Q: What surface of the target, a bacterial integron gene cassette protein, does this nanobody cover? Here are the sequences.

Target: MKVKDRYWQAENSIRFANPEKATRPLLCEPKVSEDGVRIRLWLRNLAEGTGAGGAIVLLSRHEAAVLANAIDTRSNWIGEKTSDMPRIGVSVTETSTIIRFMECEGAGHIALPLADGERLASWLYDMADGCWRAHCGYVPEAAK

Starting nanobody: EVQLVESGGGLVQAGGSLRLSCVASGIDLEKSRTAWYRQPPGNERDWVATIYRSIPLLADSVKGRFTVSRDNAKNTLYLQMNSLEPEDTATYYCWDHKNKIWGQGTLVTVSS

Here is the predicted structure of the unmutated complex.
Amino acid sequence: MKVKDRYWQAENSIRFANPEKATRPLLCEPKVSEDGVRIRLWLRNLAEGTGAGGAIVLLSRHEAAVLANAIDTRSNWIGEKTSDMPRIGVSVTETSTIIRFMECEGAGHIALPLADGERLASWLYDMADGCWRAHCGYVPEAAK
Amino acid sequence: EVQLVESGGGLVQAGGSLRLSCVASGIDLEKSRTAWYRQPPGNERDWVATIYRSIPLLADSVKGRFTVSRDNAKNTLYLQMNSLEPEDTATYYCWDHKNKIWGQGTLVTVSS
């Protein structure tokens, strides 16, 4: 298992270990296609026998901004389920930012420390604003 | 020192309009996650609107009536409030997420 859990360092991706369940880390990355840019959130499942499984949601730029804002404002937010993608939810407790993948195969959650929730929100806003136009020329907010 | 200073509040009749301003110093609002909150009398602060770089977001309760914008040359955040209702009565605050600071607030009173 890779120990790297930070997007800034390689691929415009960001990664988070799951303190509660090491087999369920979160991988976030921009996806560029002929139809534009989406933001992929992947709650992986590294458990033996399930391989590279888990739950994946593809967010639009706007949905990424909405998710980031829900983290910042500590809102309980539940996204809409699309025909082929799981419903994603966010809540923030006194200690954790919780991201849930629901109504899908590979459903589960990750409870991030609050500092990691803030890093995720910052990353989501940067992706939503258009960092993908530099096409992996992303400059982390902290570096500016 | 980071400071946020709100202005533009006042008394207005239902259906009226106001524009609130938040002048920032010590931070660059273009690169900040800044937001408007409001605190109705006797209640907790509620999120109203956020703007980050080019992305505005509004709470459902104010969509279609309020807009949020920023003037980078003046380092000022705006909240345009139209079709005001008595339920919009509150002290309105500007918030900067990075520095965890509030402005002093500006009172908006909407009379029926």

A: It covers a helical face, with the target's Ala65, Val66, Asn69, Asp72 and Thr73 along one stretch and Glu118, Ser122, Tyr125, Asp126, Ala128 and Asp129 along another. Numbering is sequential along each chain, with no antibody scheme. Every structure and binding outcome here is predicted, and none is measured.

Q: The starting nanobody is the incumbent, the best design so far. What happens with phenylalanine in place of its Tyr52 and arginine in place of Ile55, both in CDR2?

A: Computed binding goes down. Phenylalanine still rests on the target's Tyr125 but lacks the hydroxyl that hydrogen-bonds to Asp126. Arginine keeps isoleucine's contact with the target's Ala65 but loses Ala128 and Asp129. Either loss could be responsible, and a new contact between the binder's Tyr37 and the target's Thr73 does not compensate.

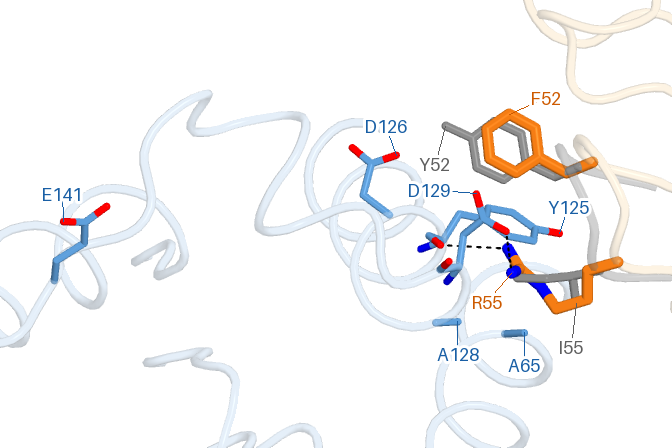
Phenylalanine in place of Tyr52 and arginine in place of Ile55 near the target's Tyr125, Asp126 and Asp129, with old side chains gray, new ones orange and target residues blue. Here and below, any dashes link polar atoms that lie close in one sampled model; the text counts only contacts that most of the models share.

Q: What about serine in place of Thr50 in CDR2, with phenylalanine in place of His97 in CDR3?

A: Computed binding holds about level, so the incumbent stays. Serine preserves threonine's hydrogen bond to the target's Asn69. Phenylalanine gives up histidine's hydrogen bond to the target's Asp72 but lies against both Asp72 and Thr73, perhaps an even trade.

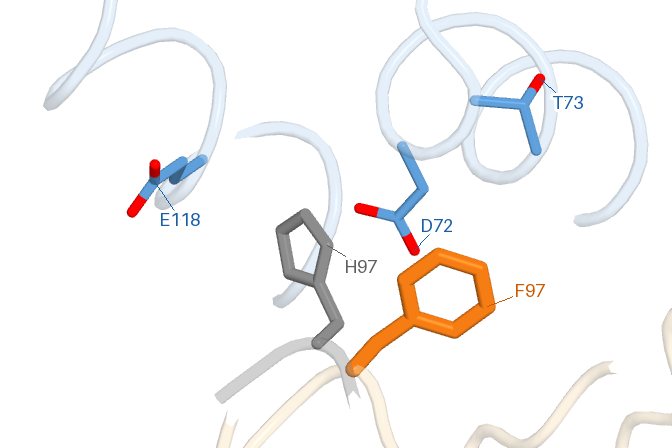
Phenylalanine in place of His97, with the target's Asp72 and Thr73.

Q: And leucine in place of Tyr52, with phenylalanine in place of Ser54 in CDR2?

A: Down goes computed binding. Leucine touches the target's Ala65 and Tyr125 but cannot hydrogen-bond to Asp126, while phenylalanine only grazes Asp129, where serine makes a hydrogen bond. The salt bridges from the binder's Arg33 and Arg53 also disappear. Both replacements remove a hydroxyl facing an aspartate, so either may be costly.

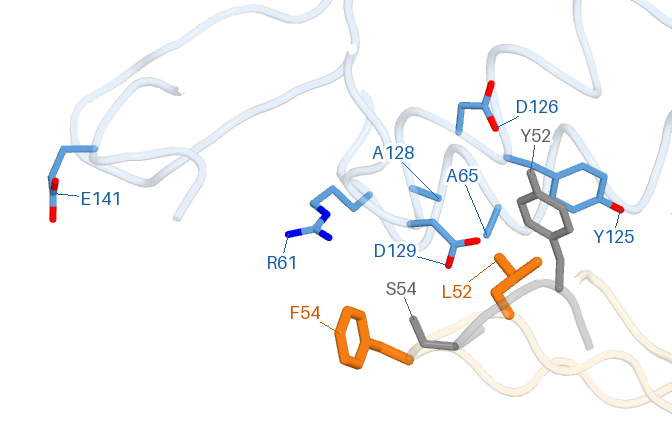
Leucine in place of Tyr52 and phenylalanine in place of Ser54, near the target's Tyr125, Asp126 and Asp129.

Q: How about serine in place of Arg53 and tyrosine in place of Leu57, both in CDR2?

A: Computed binding falls sharply, and the mutant has no reliable placement on the target. In the incumbent, Arg53 forms a salt bridge with the target's Asp129, and Leu57 nestles against Ala65, Val66 and Asn69. Serine removes the charge and tyrosine may crowd that patch, but their effects cannot be separated.

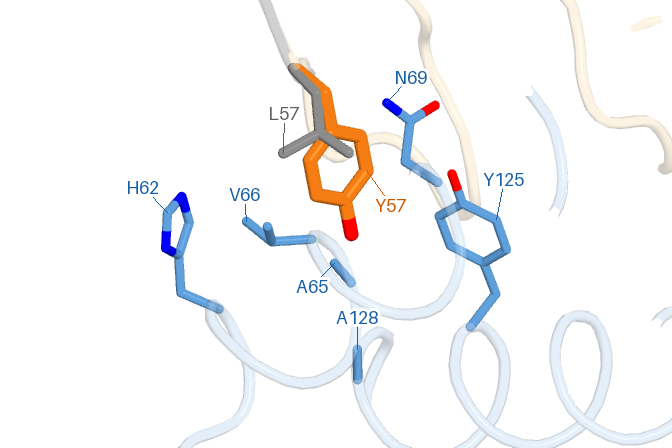
Tyrosine in place of Leu57, overlaid on the incumbent's pose beside the target's Ala65, Val66 and Asn69.

Q: What comes of alanine in place of Ser32 in CDR1, with asparagine in place of His97?

A: Computed binding goes up, and this mutant becomes the incumbent. Neither residue at position 32 touches the target consistently, and asparagine, like histidine, lies against the target's Asp72 and hydrogen-bonds to it. The contacts do not explain the gain or assign it to either replacement.

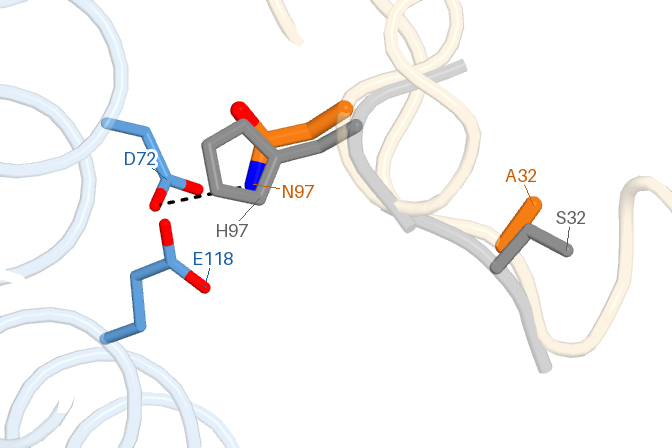
Alanine in place of Ser32 and asparagine in place of His97, with the target's Asp72 and Glu118.

Q: What does proline in place of Tyr52 do, together with tryptophan in place of Arg53?

A: It sends computed binding far down. Proline retains contact with the target's Tyr125 but loses the hydrogen bond to Asp126. Tryptophan spreads over Tyr125, Ala128 and Asp129 without arginine's salt bridge. The binder's Ser54 and Ile55 also let go of Asp129, suggesting that the loop is disturbed.

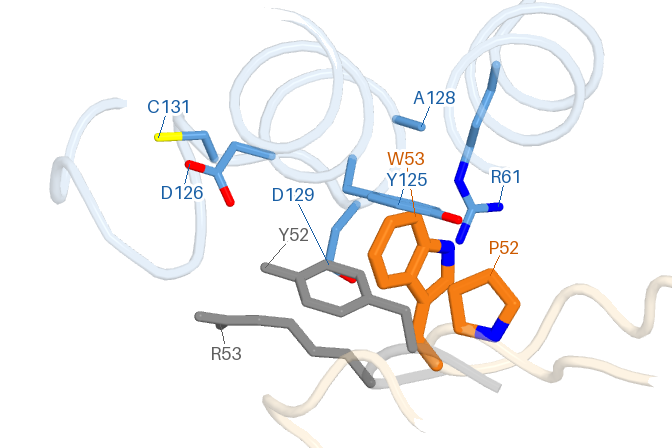
Proline in place of Tyr52 and tryptophan in place of Arg53, near the target's Tyr125, Asp126 and Asp129.

Q: And isoleucine in place of Pro56, in CDR2?

A: Computed binding rises, making this the incumbent. Neither side chain has a lasting target contact, but the backbone of the binder's Ser54 now hydrogen-bonds to the target's Asp129, and Ile55 reaches Tyr125. Proline restricts backbone geometry, so its removal may let the loop settle better. The gain comes even though the binder's Asn97 loses touch with Asp72.

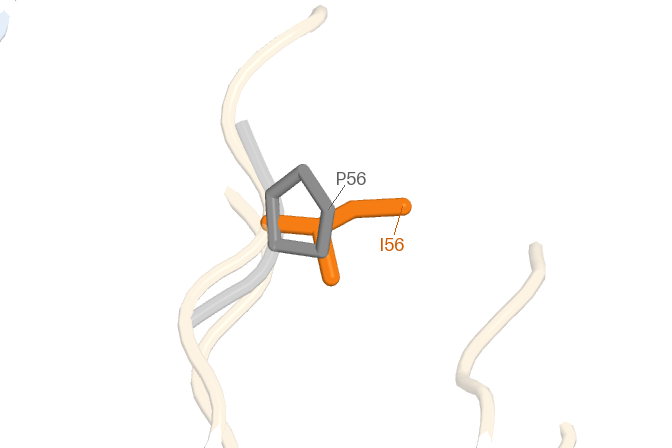
Isoleucine in place of Pro56, with no target residue near enough to draw.

Q: How does methionine in place of Arg33, in CDR1, fare?

A: Computed binding drops steeply, with no dependable pose. Arginine forms a salt bridge with the target's Asp72 while resting against Tyr125. Methionine is also long and flexible but uncharged, which points to the charge as important.

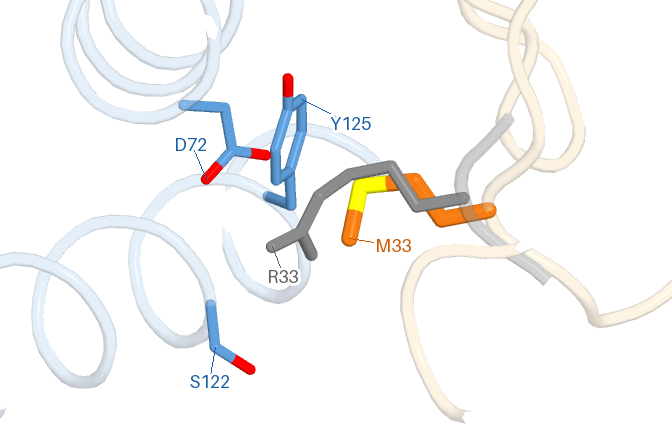
Methionine in place of Arg33, with the target's Asp72, Ser122 and Tyr125.

Q: What about tyrosine in place of Arg33?

A: Again computed binding goes far down, and the complex cannot be modelled with confidence. A ring and a hydroxyl apparently cannot substitute for arginine's ion pair with the target's Asp72.

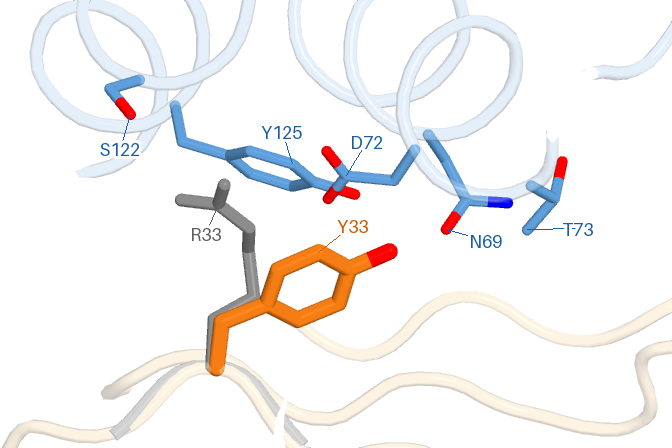
Tyrosine in place of Arg33, superimposed on the incumbent's pose near the target's Asp72 and Tyr125.

Q: And valine in place of Thr34 in CDR1, with arginine in place of Asn99 in CDR3?

A: Computed binding is essentially unchanged, and neither replacement is kept. Neither position engages the target steadily, before or after. The binder's Arg53 loses its salt bridge to the target's Asp129, suggesting that this bridge is dispensable.

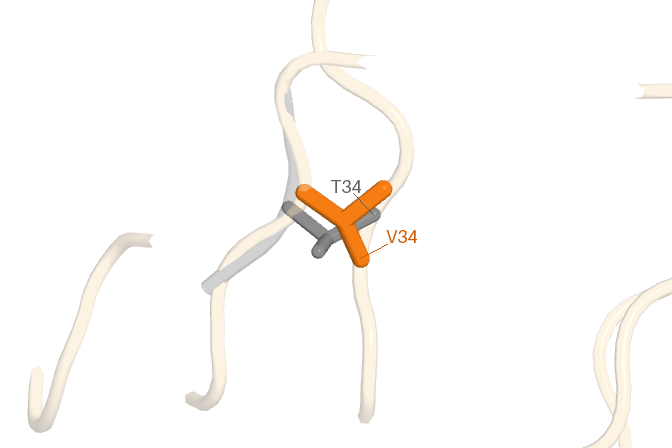
Valine in place of Thr34, with no target residue close enough to appear.

Q: What happens with serine in place of Thr50 and valine in place of Ile55?

A: Up goes computed binding, and both replacements enter the incumbent. Serine keeps the hydrogen bond to the target's Asn69, and valine holds Tyr125, Ala128 and Asp129 while releasing Ala65. The binder's Arg33 gains contact with Ser122 and Asn97 regains Asp72, though Arg53 loses its salt bridge. The smaller side chains may allow closer seating, but neither earns the credit alone.

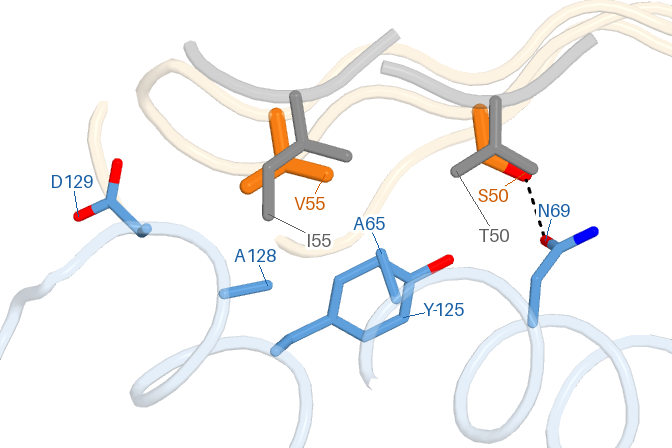
Serine in place of Thr50 and valine in place of Ile55, near the target's Asn69, Tyr125, Ala128 and Asp129.

Q: What about leucine in place of Tyr52, on its own?

A: Computed binding goes down a long way. Leucine still touches the target's Tyr125 but loses Asp126 entirely, and the return of the binder's Arg53 salt bridge does not rescue it. Phenylalanine, leucine and proline all lack the hydrogen bond to Asp126, so tyrosine's hydroxyl probably matters.

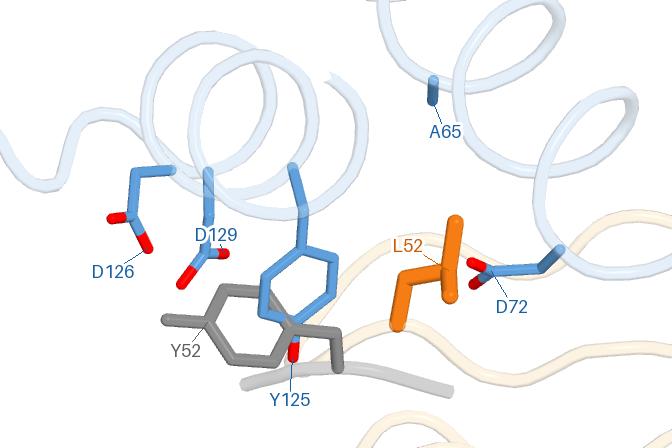
Leucine in place of Tyr52, with the target's Tyr125 and Asp126.

Q: And histidine in place of Ser50?

A: The mutant shows a large fall in computed binding. Histidine leans on the target's Tyr125 instead of hydrogen-bonding to Asn69, and the binder's Asn97 comes away from Asp72. Since threonine and serine both bond to Asn69, this spot seems to suit a small hydroxyl side chain.

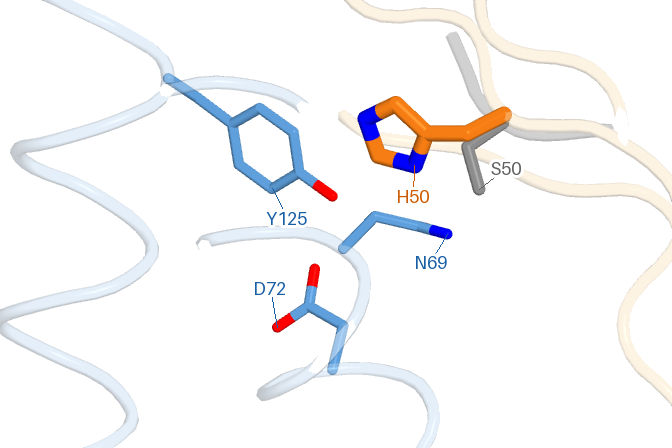
Histidine in place of Ser50, with the target's Asn69, Asp72 and Tyr125.

Q: What comes of isoleucine in place of Val55, with proline in place of Ile56?

A: Computed binding goes down heavily. With these starting residues restored, position 55 exchanges the target's Tyr125 for Ala65, and the binder's Ser54 loses its backbone hydrogen bond to Asp129. Position 56 still makes no steady contact. This fits proline constraining the loop, although isoleucine may contribute.

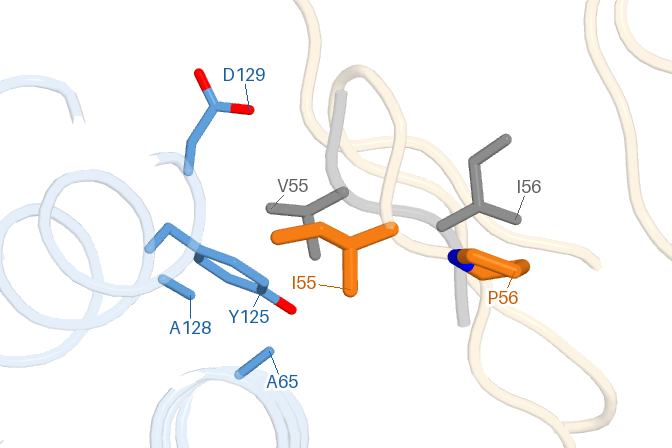
Isoleucine in place of Val55 and proline in place of Ile56, near the target's Ala65, Tyr125, Ala128 and Asp129.

Q: And leucine in place of Arg33, with histidine in place of Asn97?

A: Computed binding ends up far lower. Leucine keeps the target's Tyr125 but loses Ser122 and the salt bridge to Asp72, while histidine touches Asp72 without asparagine's hydrogen bond. The binder's Lys100 also parts from Glu118. Given the other replacements of Arg33, the missing charge is the likelier cause.

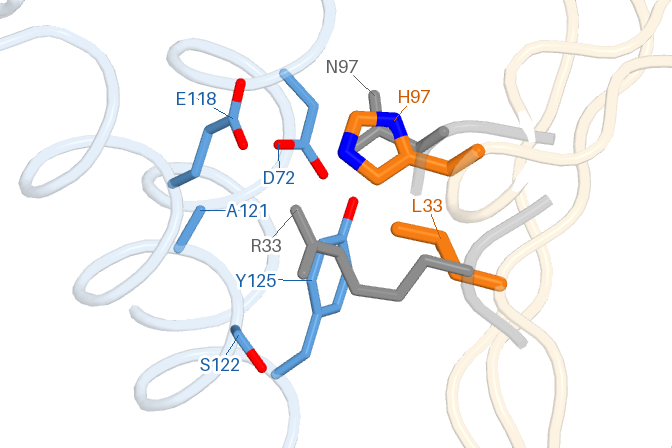
Leucine in place of Arg33 and histidine in place of Asn97, near the target's Asp72, Ser122 and Tyr125.

Q: Which design comes out best overall?

A: The incumbent, with alanine in place of Ser32, serine in place of Thr50, valine in place of Ile55, isoleucine in place of Pro56 and asparagine in place of His97. Its computed binding is far above the starting nanobody's, and its interface is confidently predicted.

Final nanobody: EVQLVESGGGLVQAGGSLRLSCVASGIDLEKARTAWYRQPPGNERDWVASIYRSVILLADSVKGRFTVSRDNAKNTLYLQMNSLEPEDTATYYCWDNKNKIWGQGTLVTVSS

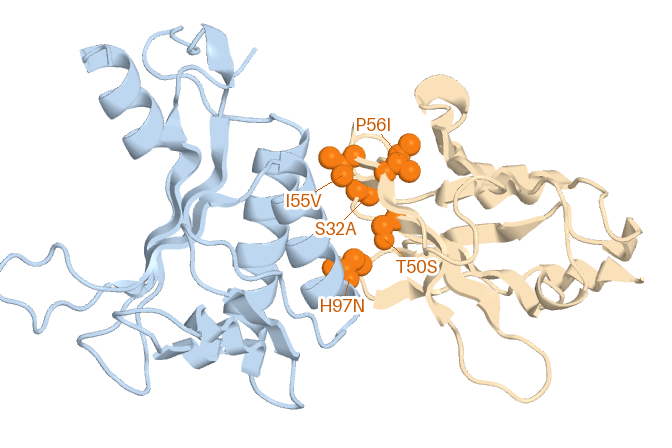
The whole final complex, with the target pale blue, the binder pale orange and side chains that differ from the start as orange spheres.

Q: What does this target want from a binder?

A: The predictions favor side chains that pair with its aspartates while covering Tyr125. The clearest preferences are arginine at binder position 33, facing Asp72, and tyrosine at 52, bonding to Asp126. Position 50 suits a small hydroxyl for Asn69, and 56 does better as isoleucine than as proline.

Ser54 bonding to the target's Asp129, a compact Val55 over Tyr125 and Ala128, Leu57 on Ala65 and Val66, and Asn97 at Asp72 are also favored, though none is tested alone. The binder's framework Trp47 on Asn69 and Thr73, and Lys100 paired with Glu118, complete the interface but are never replaced. Arg53 touches Asp129 without seeming to need a salt bridge.

The predictions argue against an uncharged residue at binder position 33, losing the tyrosine at 52, a bulky ring at 50 and proline at 56.